User: The target is an AlpA family transcriptional regulator from Comamonadaceae: MQLHPTARQFDALPDEGLIRLAQLVASPKNPAAPVPISASSLWRMVKAGTFPAPLKLGAKTTCWRVADVRRWLAQQEVA
The starting nanobody, numbered sequentially, is: QVQLQESGGGLVQAGGSLRLSCAASGSDGRIFYMGWYRQAPGKEREQVAGIFKSGNTNYADSVKGRFTISRDNDTVYLQMNSLKPEDTAVYYCAAAQRLRDSPGQYTLYWGQGTQVTVSS

Structure prediction before any mutation:
Amino acid sequence: MQLHPTARQFDALPDEGLIRLAQLVASPKNPAAPVPISASSLWRMVKAGTFPAPLKLGAKTTCWRVADVRRWLAQQEVA
Amino acid sequence: QVQLQESGGGLVQAGGSLRLSCAASGSDGRIFYMGWYRQAPGKEREQVAGIFKSGNTNYADSVKGRFTISRDNDTVYLQMNSLKPEDTAVYYCAAAQRLRDSPGQYTLYWGQGTQVTVSS
């Protein structure tokens, strides 16, 4: 029920790939996104340095490297 | 199947404090994130605070400096200080359990909710 086909797309992405905010955080349209926090909480963590900073591609495109997100996720599972 | 048991809600005067607790059972150690959400009548459920297994925390702007989340294994706590009438809501515990075969996926489990009412 909480598992979605779009969530499997993150697992299939190459480490060299890029991911945008809408694919990264949970929302009604993407409830099984890889990071289980809201967009506003994610931006607060970016500002605080506890989530990877995004890349800017041109003036209007903000994204993250999949490898950076995967490394960060792995770090969150270790106490 | 993860089950969440919440406790600690109630009625309190403005300026007072409450401590919520939530224990997860049926987990096999794959809960990487736990948090608290709340829903007031007529409003959407909103994230209040969360904590990763690593200890990293996040808070909604409306509660920072007043609420503190903490975690001991698969039990999460929310210390709520300086409560205001606008904090009145049903508070839900949530836990994200990592899927064994899909490291980018998780199942999100919810508690039944506990009422917090802050009177003027």

Reply: All structures and binding effects here are computed predictions, not measurements.

User: What does p.Phe52Ile/p.Asn56Gln/p.Thr57Trp do in the nanobody's CDR2? Phe52 lies against target Pro36, Ile37, Met45, Trp72 and Gln76, Asn56 hydrogen-bonds to that glutamine, and Thr57 grazes target Met45.

Reply: The design is a much poorer predicted binder than the start, which stays the baseline. No reliable pose emerges. Isoleucine may fill the largely hydrophobic patch less well than a ring, though any of the changes could be responsible.

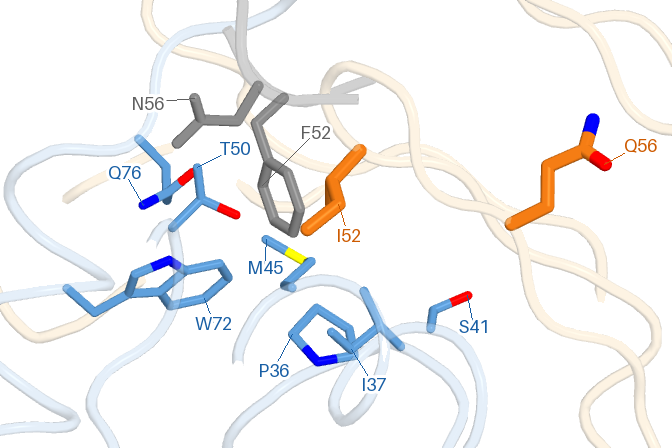
Changes p.Phe52Ile/p.Asn56Gln near target Pro36, Ile37, Trp72 and Gln76, with old side chains gray, new ones orange and target residues blue. Only one of the repeated predictions is pictured each time, with dashes for its possible hydrogen bonds; the discussion ignores those that don't recur across predictions.

User: And p.Ser54Asp/p.Ser102Met/p.Tyr106Arg? Ser54 hydrogen-bonds to target Gln76. In CDR3, Ser102 brushes target Asp11, while Tyr106 covers target Pro34 and Pro36 and bonds to Ala33's backbone.

Reply: This is a far poorer predicted binder, with no dependable pose. Charges may suit neither serine's close fit nor the nonpolar prolines.

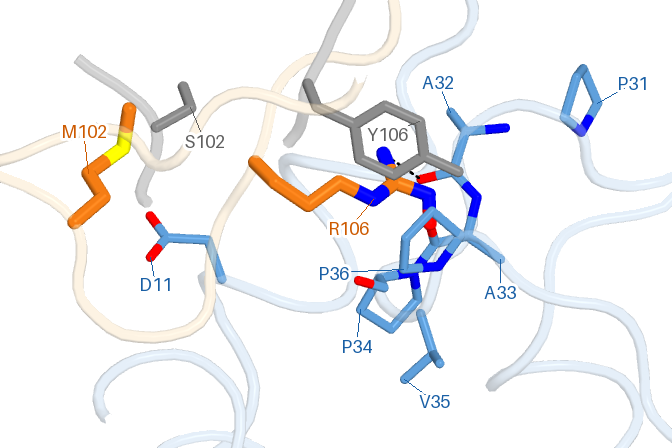
Changes p.Tyr106Arg/p.Ser102Met near target Asp11, Pro34 and Pro36.

User: What about p.Lys53Arg/p.Thr107Arg? Lys53 in CDR2 touches target Glu77 and bonds backbone to backbone with Gln76. Thr107 in CDR3 has no stable contact.

Reply: Predicted binding is about the same, so neither is kept. Arg53 preserves the charge and contacts and also reaches target Val78 and Ala79, apparently to little effect. Arg107 finds no lasting partner.

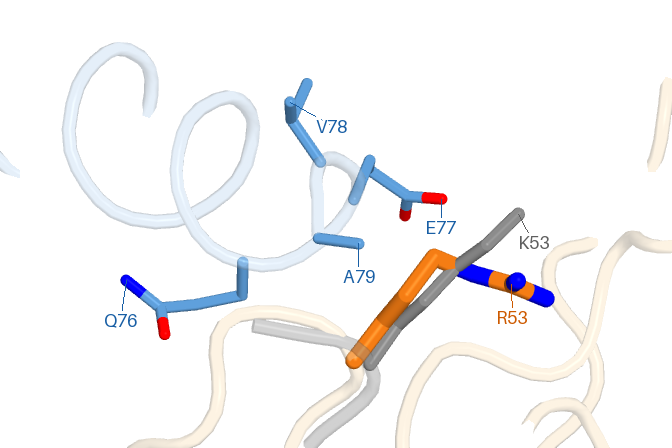
Change p.Lys53Arg beside target Gln76, Glu77, Val78 and Ala79.

User: Suppose Lys53, beside target Glu77, changes as part of p.Tyr33Trp/p.Lys53Arg? Tyr33 in CDR1 rests on target Pro36 and Ile37.

Reply: The design is an equally good predicted binder, and the baseline stands. Trp33 covers the same residues, and Arg53 bonds to target Glu77's backbone. Nanobody Gln47 and Asn58 rearrange their hydrogen bonds, so gains and losses may cancel.

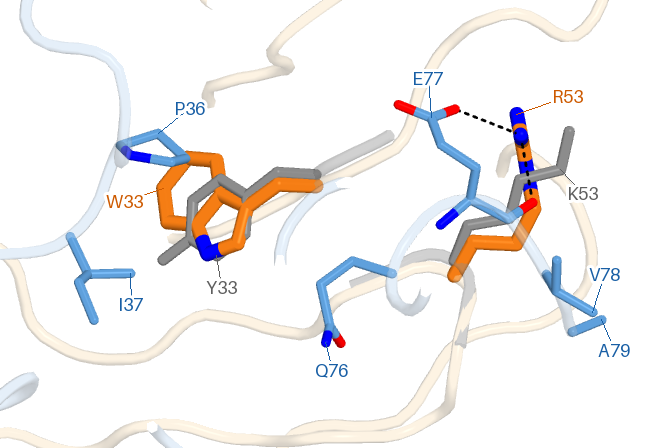
Changes p.Lys53Arg/p.Tyr33Trp near target Pro36, Ile37 and Glu77.

User: How does p.Ala96Met/p.Gly104Leu fare in CDR3? Ala96 touches target Pro36, and Gly104's backbone hydrogen-bonds to target Asp11.

Reply: It is a poorer predicted binder. Met96 still touches Pro36, while Leu104 trades the bond for contact with target Phe10, Arg70 and Leu73. Nanobody Phe52 and Tyr106 each lose some contact, suggesting that the bulk disturbs the fit.

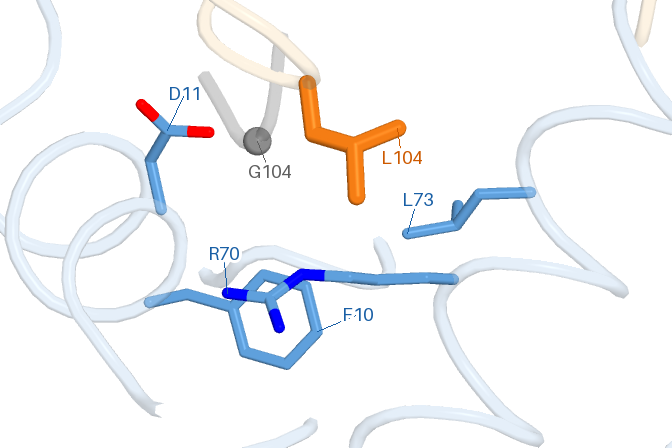
Change p.Gly104Leu near target Phe10, Asp11, Arg70 and Leu73.

User: Next is p.Phe32Leu/p.Ser54Pro/p.Tyr59Phe. Phe32 in CDR1 meets target Pro36 and Glu77, Ser54 bonds to target Gln76 through backbone and side chain, and Tyr59 in CDR2 skims target Arg44.

Reply: The result is a much poorer predicted binder whose placement is uncertain. Proline has neither a hydroxyl nor a backbone NH to offer, making it a plausible culprit.

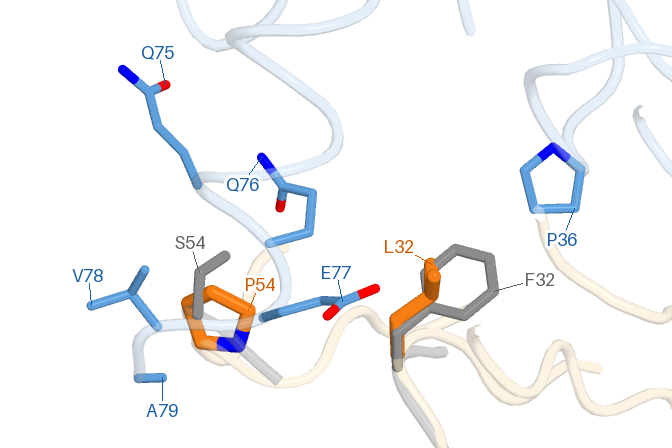
Changes p.Ser54Pro/p.Phe32Leu near target Pro36, Gln76 and Glu77.

User: And p.Tyr33Val/p.Ser54Arg, replacing the ring on target Pro36 and Ile37 and the serine at target Gln76?

Reply: That too is a far poorer predicted binder without a credible pose. Valine may be too short for its site, or arginine too large for serine's.

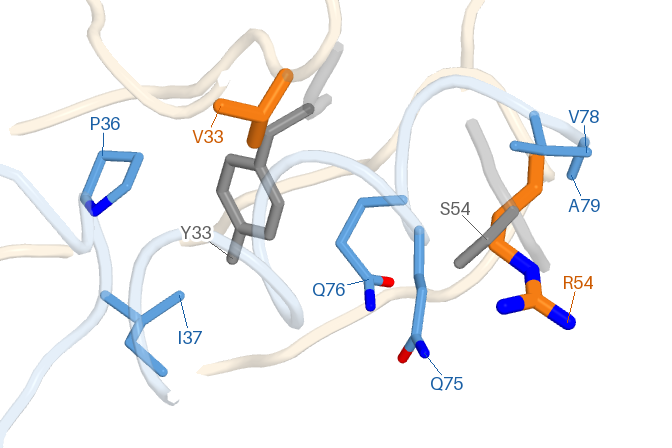
Changes p.Ser54Arg/p.Tyr33Val near target Pro36, Ile37 and Gln76.

User: What happens with p.Tyr33Trp/p.Asn56Leu/p.Thr107Arg? Tyr33 sits on target Pro36 and Ile37, Asn56 bonds to target Gln76, and Thr107 lacks a steady partner.

Reply: This is a better predicted binder and becomes the baseline, with all three changes. Leu56 gives up the hydrogen bond to nestle against target Met45, Thr50 and Trp72. Trp33 keeps the old contacts, and Arg107 remains unpartnered. Both appeared in designs with unchanged predictions, so burying leucine on a largely hydrophobic surface is the likeliest cause.

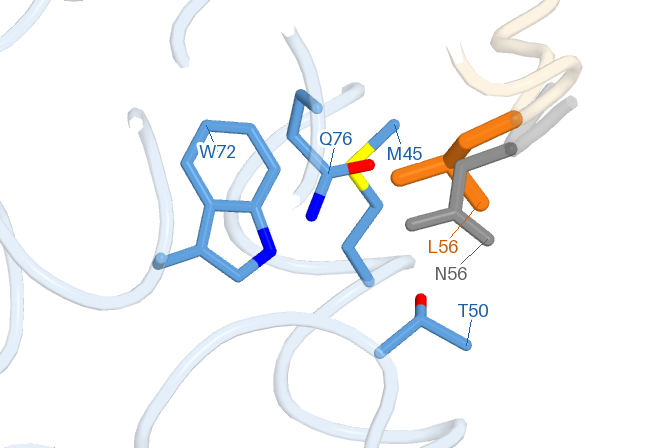
Change p.Asn56Leu near target Met45, Thr50, Trp72 and Gln76.

User: From there, what about p.Lys53Leu/p.Gln105Glu/p.Tyr106Ile? Lys53 contacts target Gln76, Glu77 and Ala79, Gln105 in CDR3 touches target Arg8, and Tyr106 covers target Pro34 and Pro36.

Reply: Predicted binding hardly moves, and nothing is kept. Leu53 retains lysine's contacts, so positive charge seems dispensable there. Glu105 only brushes target Asp11, and Ile106 holds Pro34 alone.

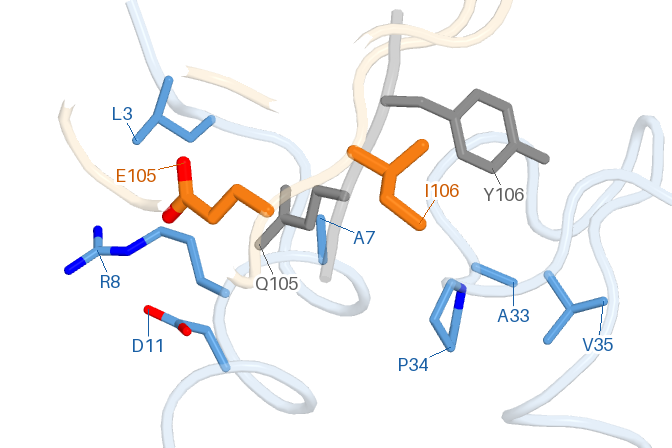
Changes p.Tyr106Ile/p.Gln105Glu near target Arg8, Asp11 and Pro34.

User: And p.Phe52Tyr/p.Pro103Asn/p.Tyr106Val? Phe52 meets target Pro36, Ile37, Trp72 and Gln76, Pro103 in CDR3 touches target Asp11, and Tyr106 spans target Pro34 and Pro36.

Reply: They give a much poorer predicted binder. Tyr52 keeps the same neighbours, Asn103's backbone bonds to target Asp11 and Arg70, and Val106 reaches only Pro34. These contacts don't explain so large a drop; a buried hydroxyl or a loop loosened by losing proline might.

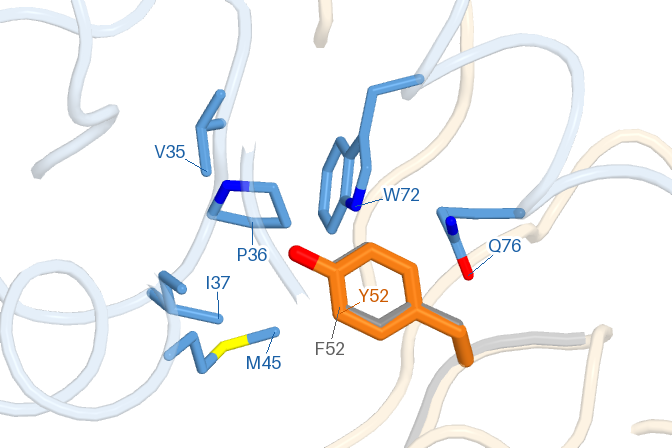
Change p.Phe52Tyr among target Pro36, Ile37, Trp72 and Gln76.

User: What does p.Lys53Glu/p.Tyr106Glu do, with the lysine beside target Gln76 and Glu77 and the tyrosine on the target prolines?

Reply: It makes a poorer predicted binder. Glu53 touches only target Val78, perhaps repelled by Glu77. Glu106 has no stable contact, as might be expected of a charge facing nonpolar rings.

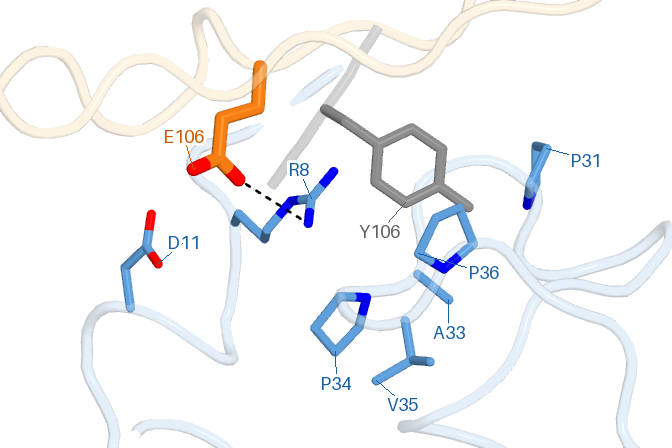
Change p.Tyr106Glu near target Ala33, Pro34 and Pro36.

User: Consider p.Phe32Arg/p.Asn58Leu. Phe32 touches target Pro36 and Glu77. Asn58 in CDR2 contacts target Ile37 and Met45 and hydrogen-bonds to Ser41.

Reply: The design is a poorer predicted binder. Arg32 forms a salt bridge with Glu77 but leaves Pro36, while Leu58 loses Met45 and the Ser41 bond. Nanobody Lys53 also loses its backbone bond. The new charge pair seems insufficient compensation.

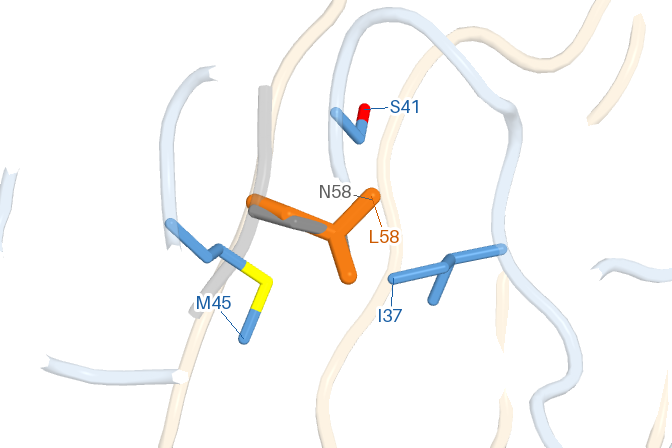
Change p.Asn58Leu near target Ile37, Ser41 and Met45.

User: How about p.Phe32Tyr/p.Asn58Gln/p.Gly104Ile? Phe32 and Asn58 start with those same contacts, and Gly104 bonds to target Asp11.

Reply: Again the design is a poorer predicted binder. Tyr32 preserves the ring's contacts, but Gln58 loses the target Ser41 bond. Ile104 touches target Phe10, Asp11, Arg70 and Leu73 without glycine's backbone bond. Both sites may need their precise hydrogen-bond geometry.

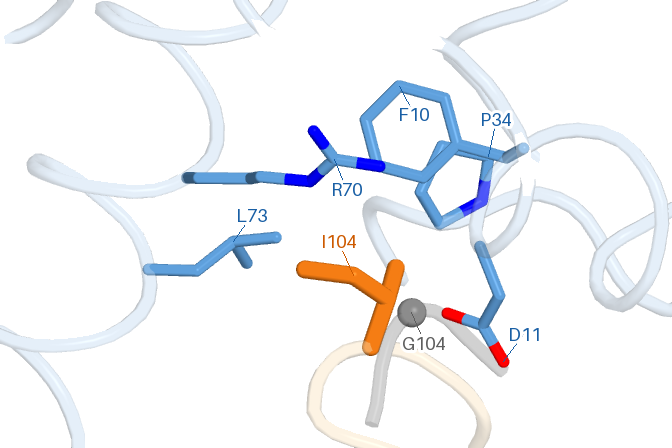
Change p.Gly104Ile near target Phe10, Asp11, Arg70 and Leu73.

User: And p.Arg98Tyr/p.Gly104Lys in CDR3? Arg98 forms a salt bridge with target Glu77, and Gly104 bonds to target Asp11.

Reply: A far poorer predicted binder results. Tyr98 replaces the bridge with a hydrogen bond, while Lys104 loses the Asp11 bond and sits near target Arg70's like charge. Lost attraction and added repulsion probably combine.

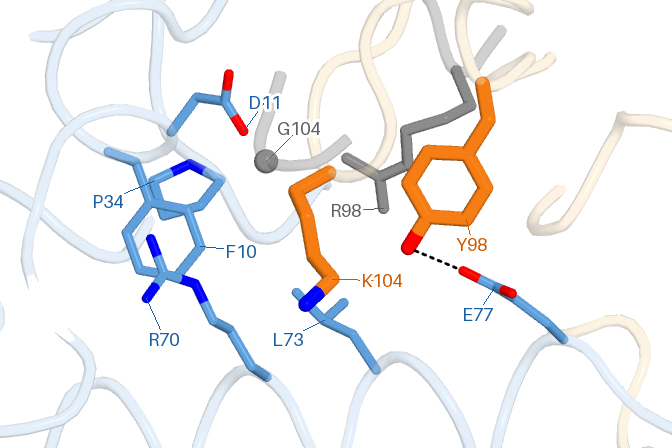
Changes p.Gly104Lys/p.Arg98Tyr near target Asp11, Arg70 and Glu77.

User: What of p.Lys53Arg/p.Tyr106Ile? Lys53 contacts target Gln76, Glu77 and Ala79, and Tyr106 lies over target Pro34 and Pro36.

Reply: The pair makes a better predicted binder, and both enter the baseline. Arg53 keeps Glu77 and Ala79 but loses the backbone bond to Gln76, and Ile106 touches both prolines. Nanobody Phe32 gains target Leu73 and Gln76, and Ala96 regains Pro36. Each change appeared earlier without benefit, so the gain may reflect a closer overall fit in this combination.

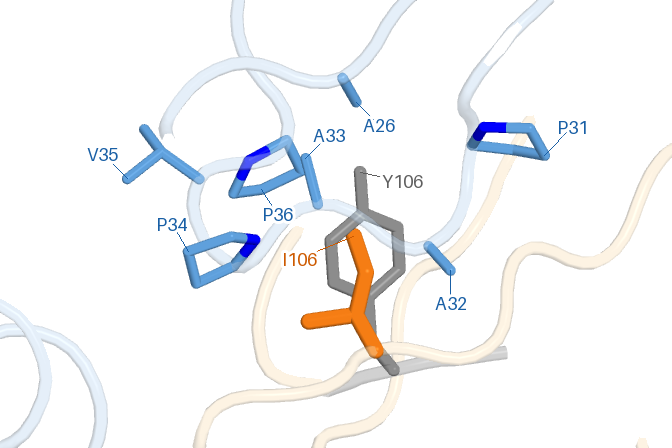
Change p.Tyr106Ile near target Ala33, Pro34 and Pro36.

User: Then p.Phe32His/p.Leu56Gln? Phe32 now meets target Pro36, Leu73, Gln76 and Glu77, and Leu56 meets target Met45, Thr50 and Trp72.

Reply: This is a much poorer predicted binder. His32 hydrogen-bonds to Glu77 but loses Leu73 and Gln76, and Gln56 leaves Trp72. Polar side chains probably cover these surfaces less well.

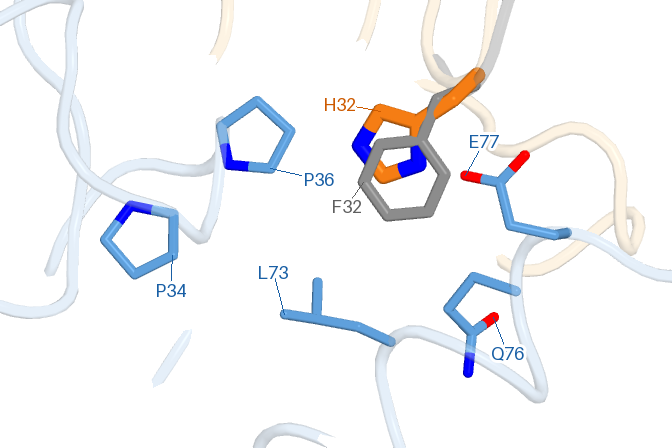
Change p.Phe32His near target Pro36, Leu73, Gln76 and Glu77.

User: How does p.Ser54Asn/p.Arg98Gln compare? Ser54 is hydrogen-bonded to target Gln76, and Arg98 pairs with target Glu77.

Reply: It is a far poorer predicted binder. Asn54 still bonds to Gln76, but the backbone-to-backbone link is gone, and neutral Gln98 scarcely reaches Glu77. Both losses likely loosen the hold on this end of the target helix.

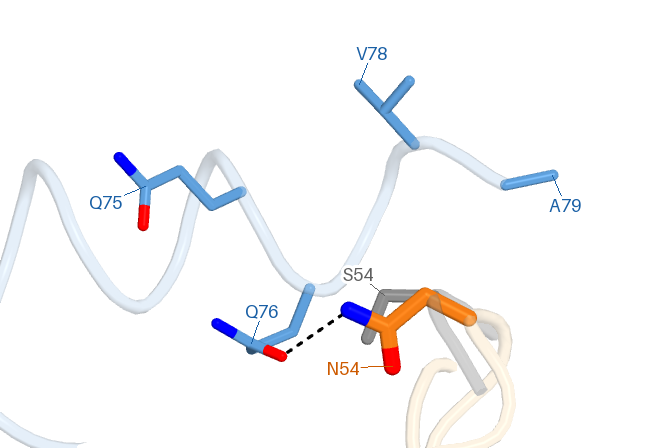
Change p.Ser54Asn near target Gln75, Gln76 and Val78.

User: And p.Ala96Val/p.Leu108Gly in CDR3? Ala96 touches target Pro36, and Leu108 grazes target Pro31.

Reply: The design is a better predicted binder and the new baseline. The pose shifts: Val96 meets both prolines, while Gly108 only skims the target. Nanobody framework residues Tyr37 and Glu44 reach target Pro31 and Pro28 respectively, though Trp33, Leu56 and Ile106 lose some contact. Removing leucine may let the target loop settle against valine and the framework, but neither change is tested alone.

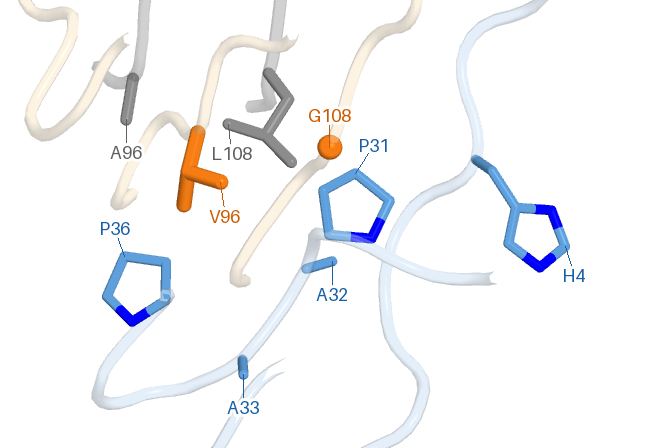
Changes p.Ala96Val/p.Leu108Gly near target Pro31, Ala32 and Pro36.

User: What about p.Asn58His/p.Arg107Tyr/p.Gly108Leu? Asn58 touches target Ile37 and bonds to Ser41, Arg107 now rests on target Leu3, and Gly108 skims target Gln2, Pro31 and Ala32.

Reply: That is a much poorer predicted binder. His58 keeps the bond and adds target Met45, Tyr107 adds target Met1, and Leu108 presses on Pro31 and Ala32. However, nanobody Tyr37, Glu44 and Val96 lose their recently gained proline contacts, consistent with leucine holding the target loop away.

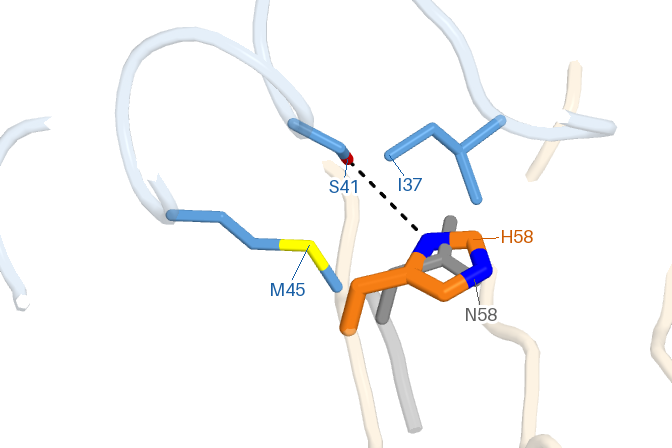
Change p.Asn58His near target Ile37, Ser41 and Met45.

User: Which design comes out best, and what does this target want?

Reply: The best carries p.Tyr33Trp/p.Lys53Arg/p.Asn56Leu/p.Ala96Val/p.Tyr106Ile/p.Thr107Arg/p.Leu108Gly. It is a far better predicted binder than the start, with a confidently modelled interface: QVQLQESGGGLVQAGGSLRLSCAASGSDGRIFWMGWYRQAPGKEREQVAGIFRSGLTNYADSVKGRFTISRDNDTVYLQMNSLKPEDTAVYYCAAVQRLRDSPGQIRGYWGQGTQVTVSS

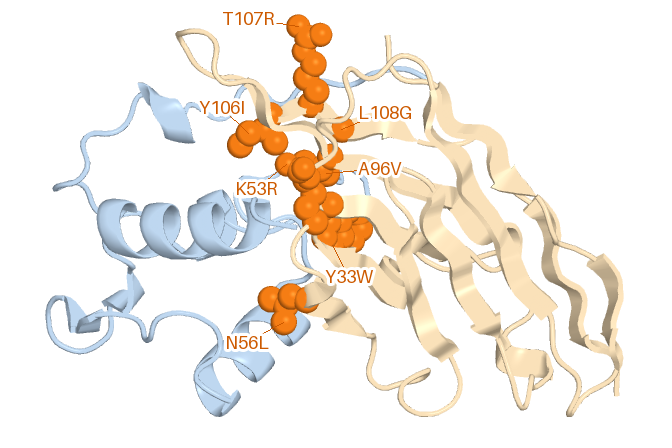
The final complex, with the target pale blue, the nanobody pale orange and side chains differing from the start as orange spheres.

The predictions favor nonpolar cover for the target's proline-rich loop, from nanobody Phe32, Trp33, Phe52, Val96 and Ile106, with Gly108 apparently leaving room for target Pro31 to meet the framework. They also favor a hydrophobic side chain, Leu56, against target Met45 and Trp72.

Around that core they favor retaining the nanobody's polar links: small Ser54 to target Gln76, Asn58 to target Ser41, Gly104 near target Asp11, and Gln47 to the target backbone. Positive Arg53 and Arg98 suit target Glu77, although position 53 also tolerates leucine, and negative Asp61 pairs with target Arg44.

They disfavor replacing nanobody Ser54 or Gly104, removing the charge at 98, putting charges at 106 or a negative one at 53, making 32 or 56 polar, and restoring bulk at 108. Because the changes come in groups, these preferences for individual positions remain inferences.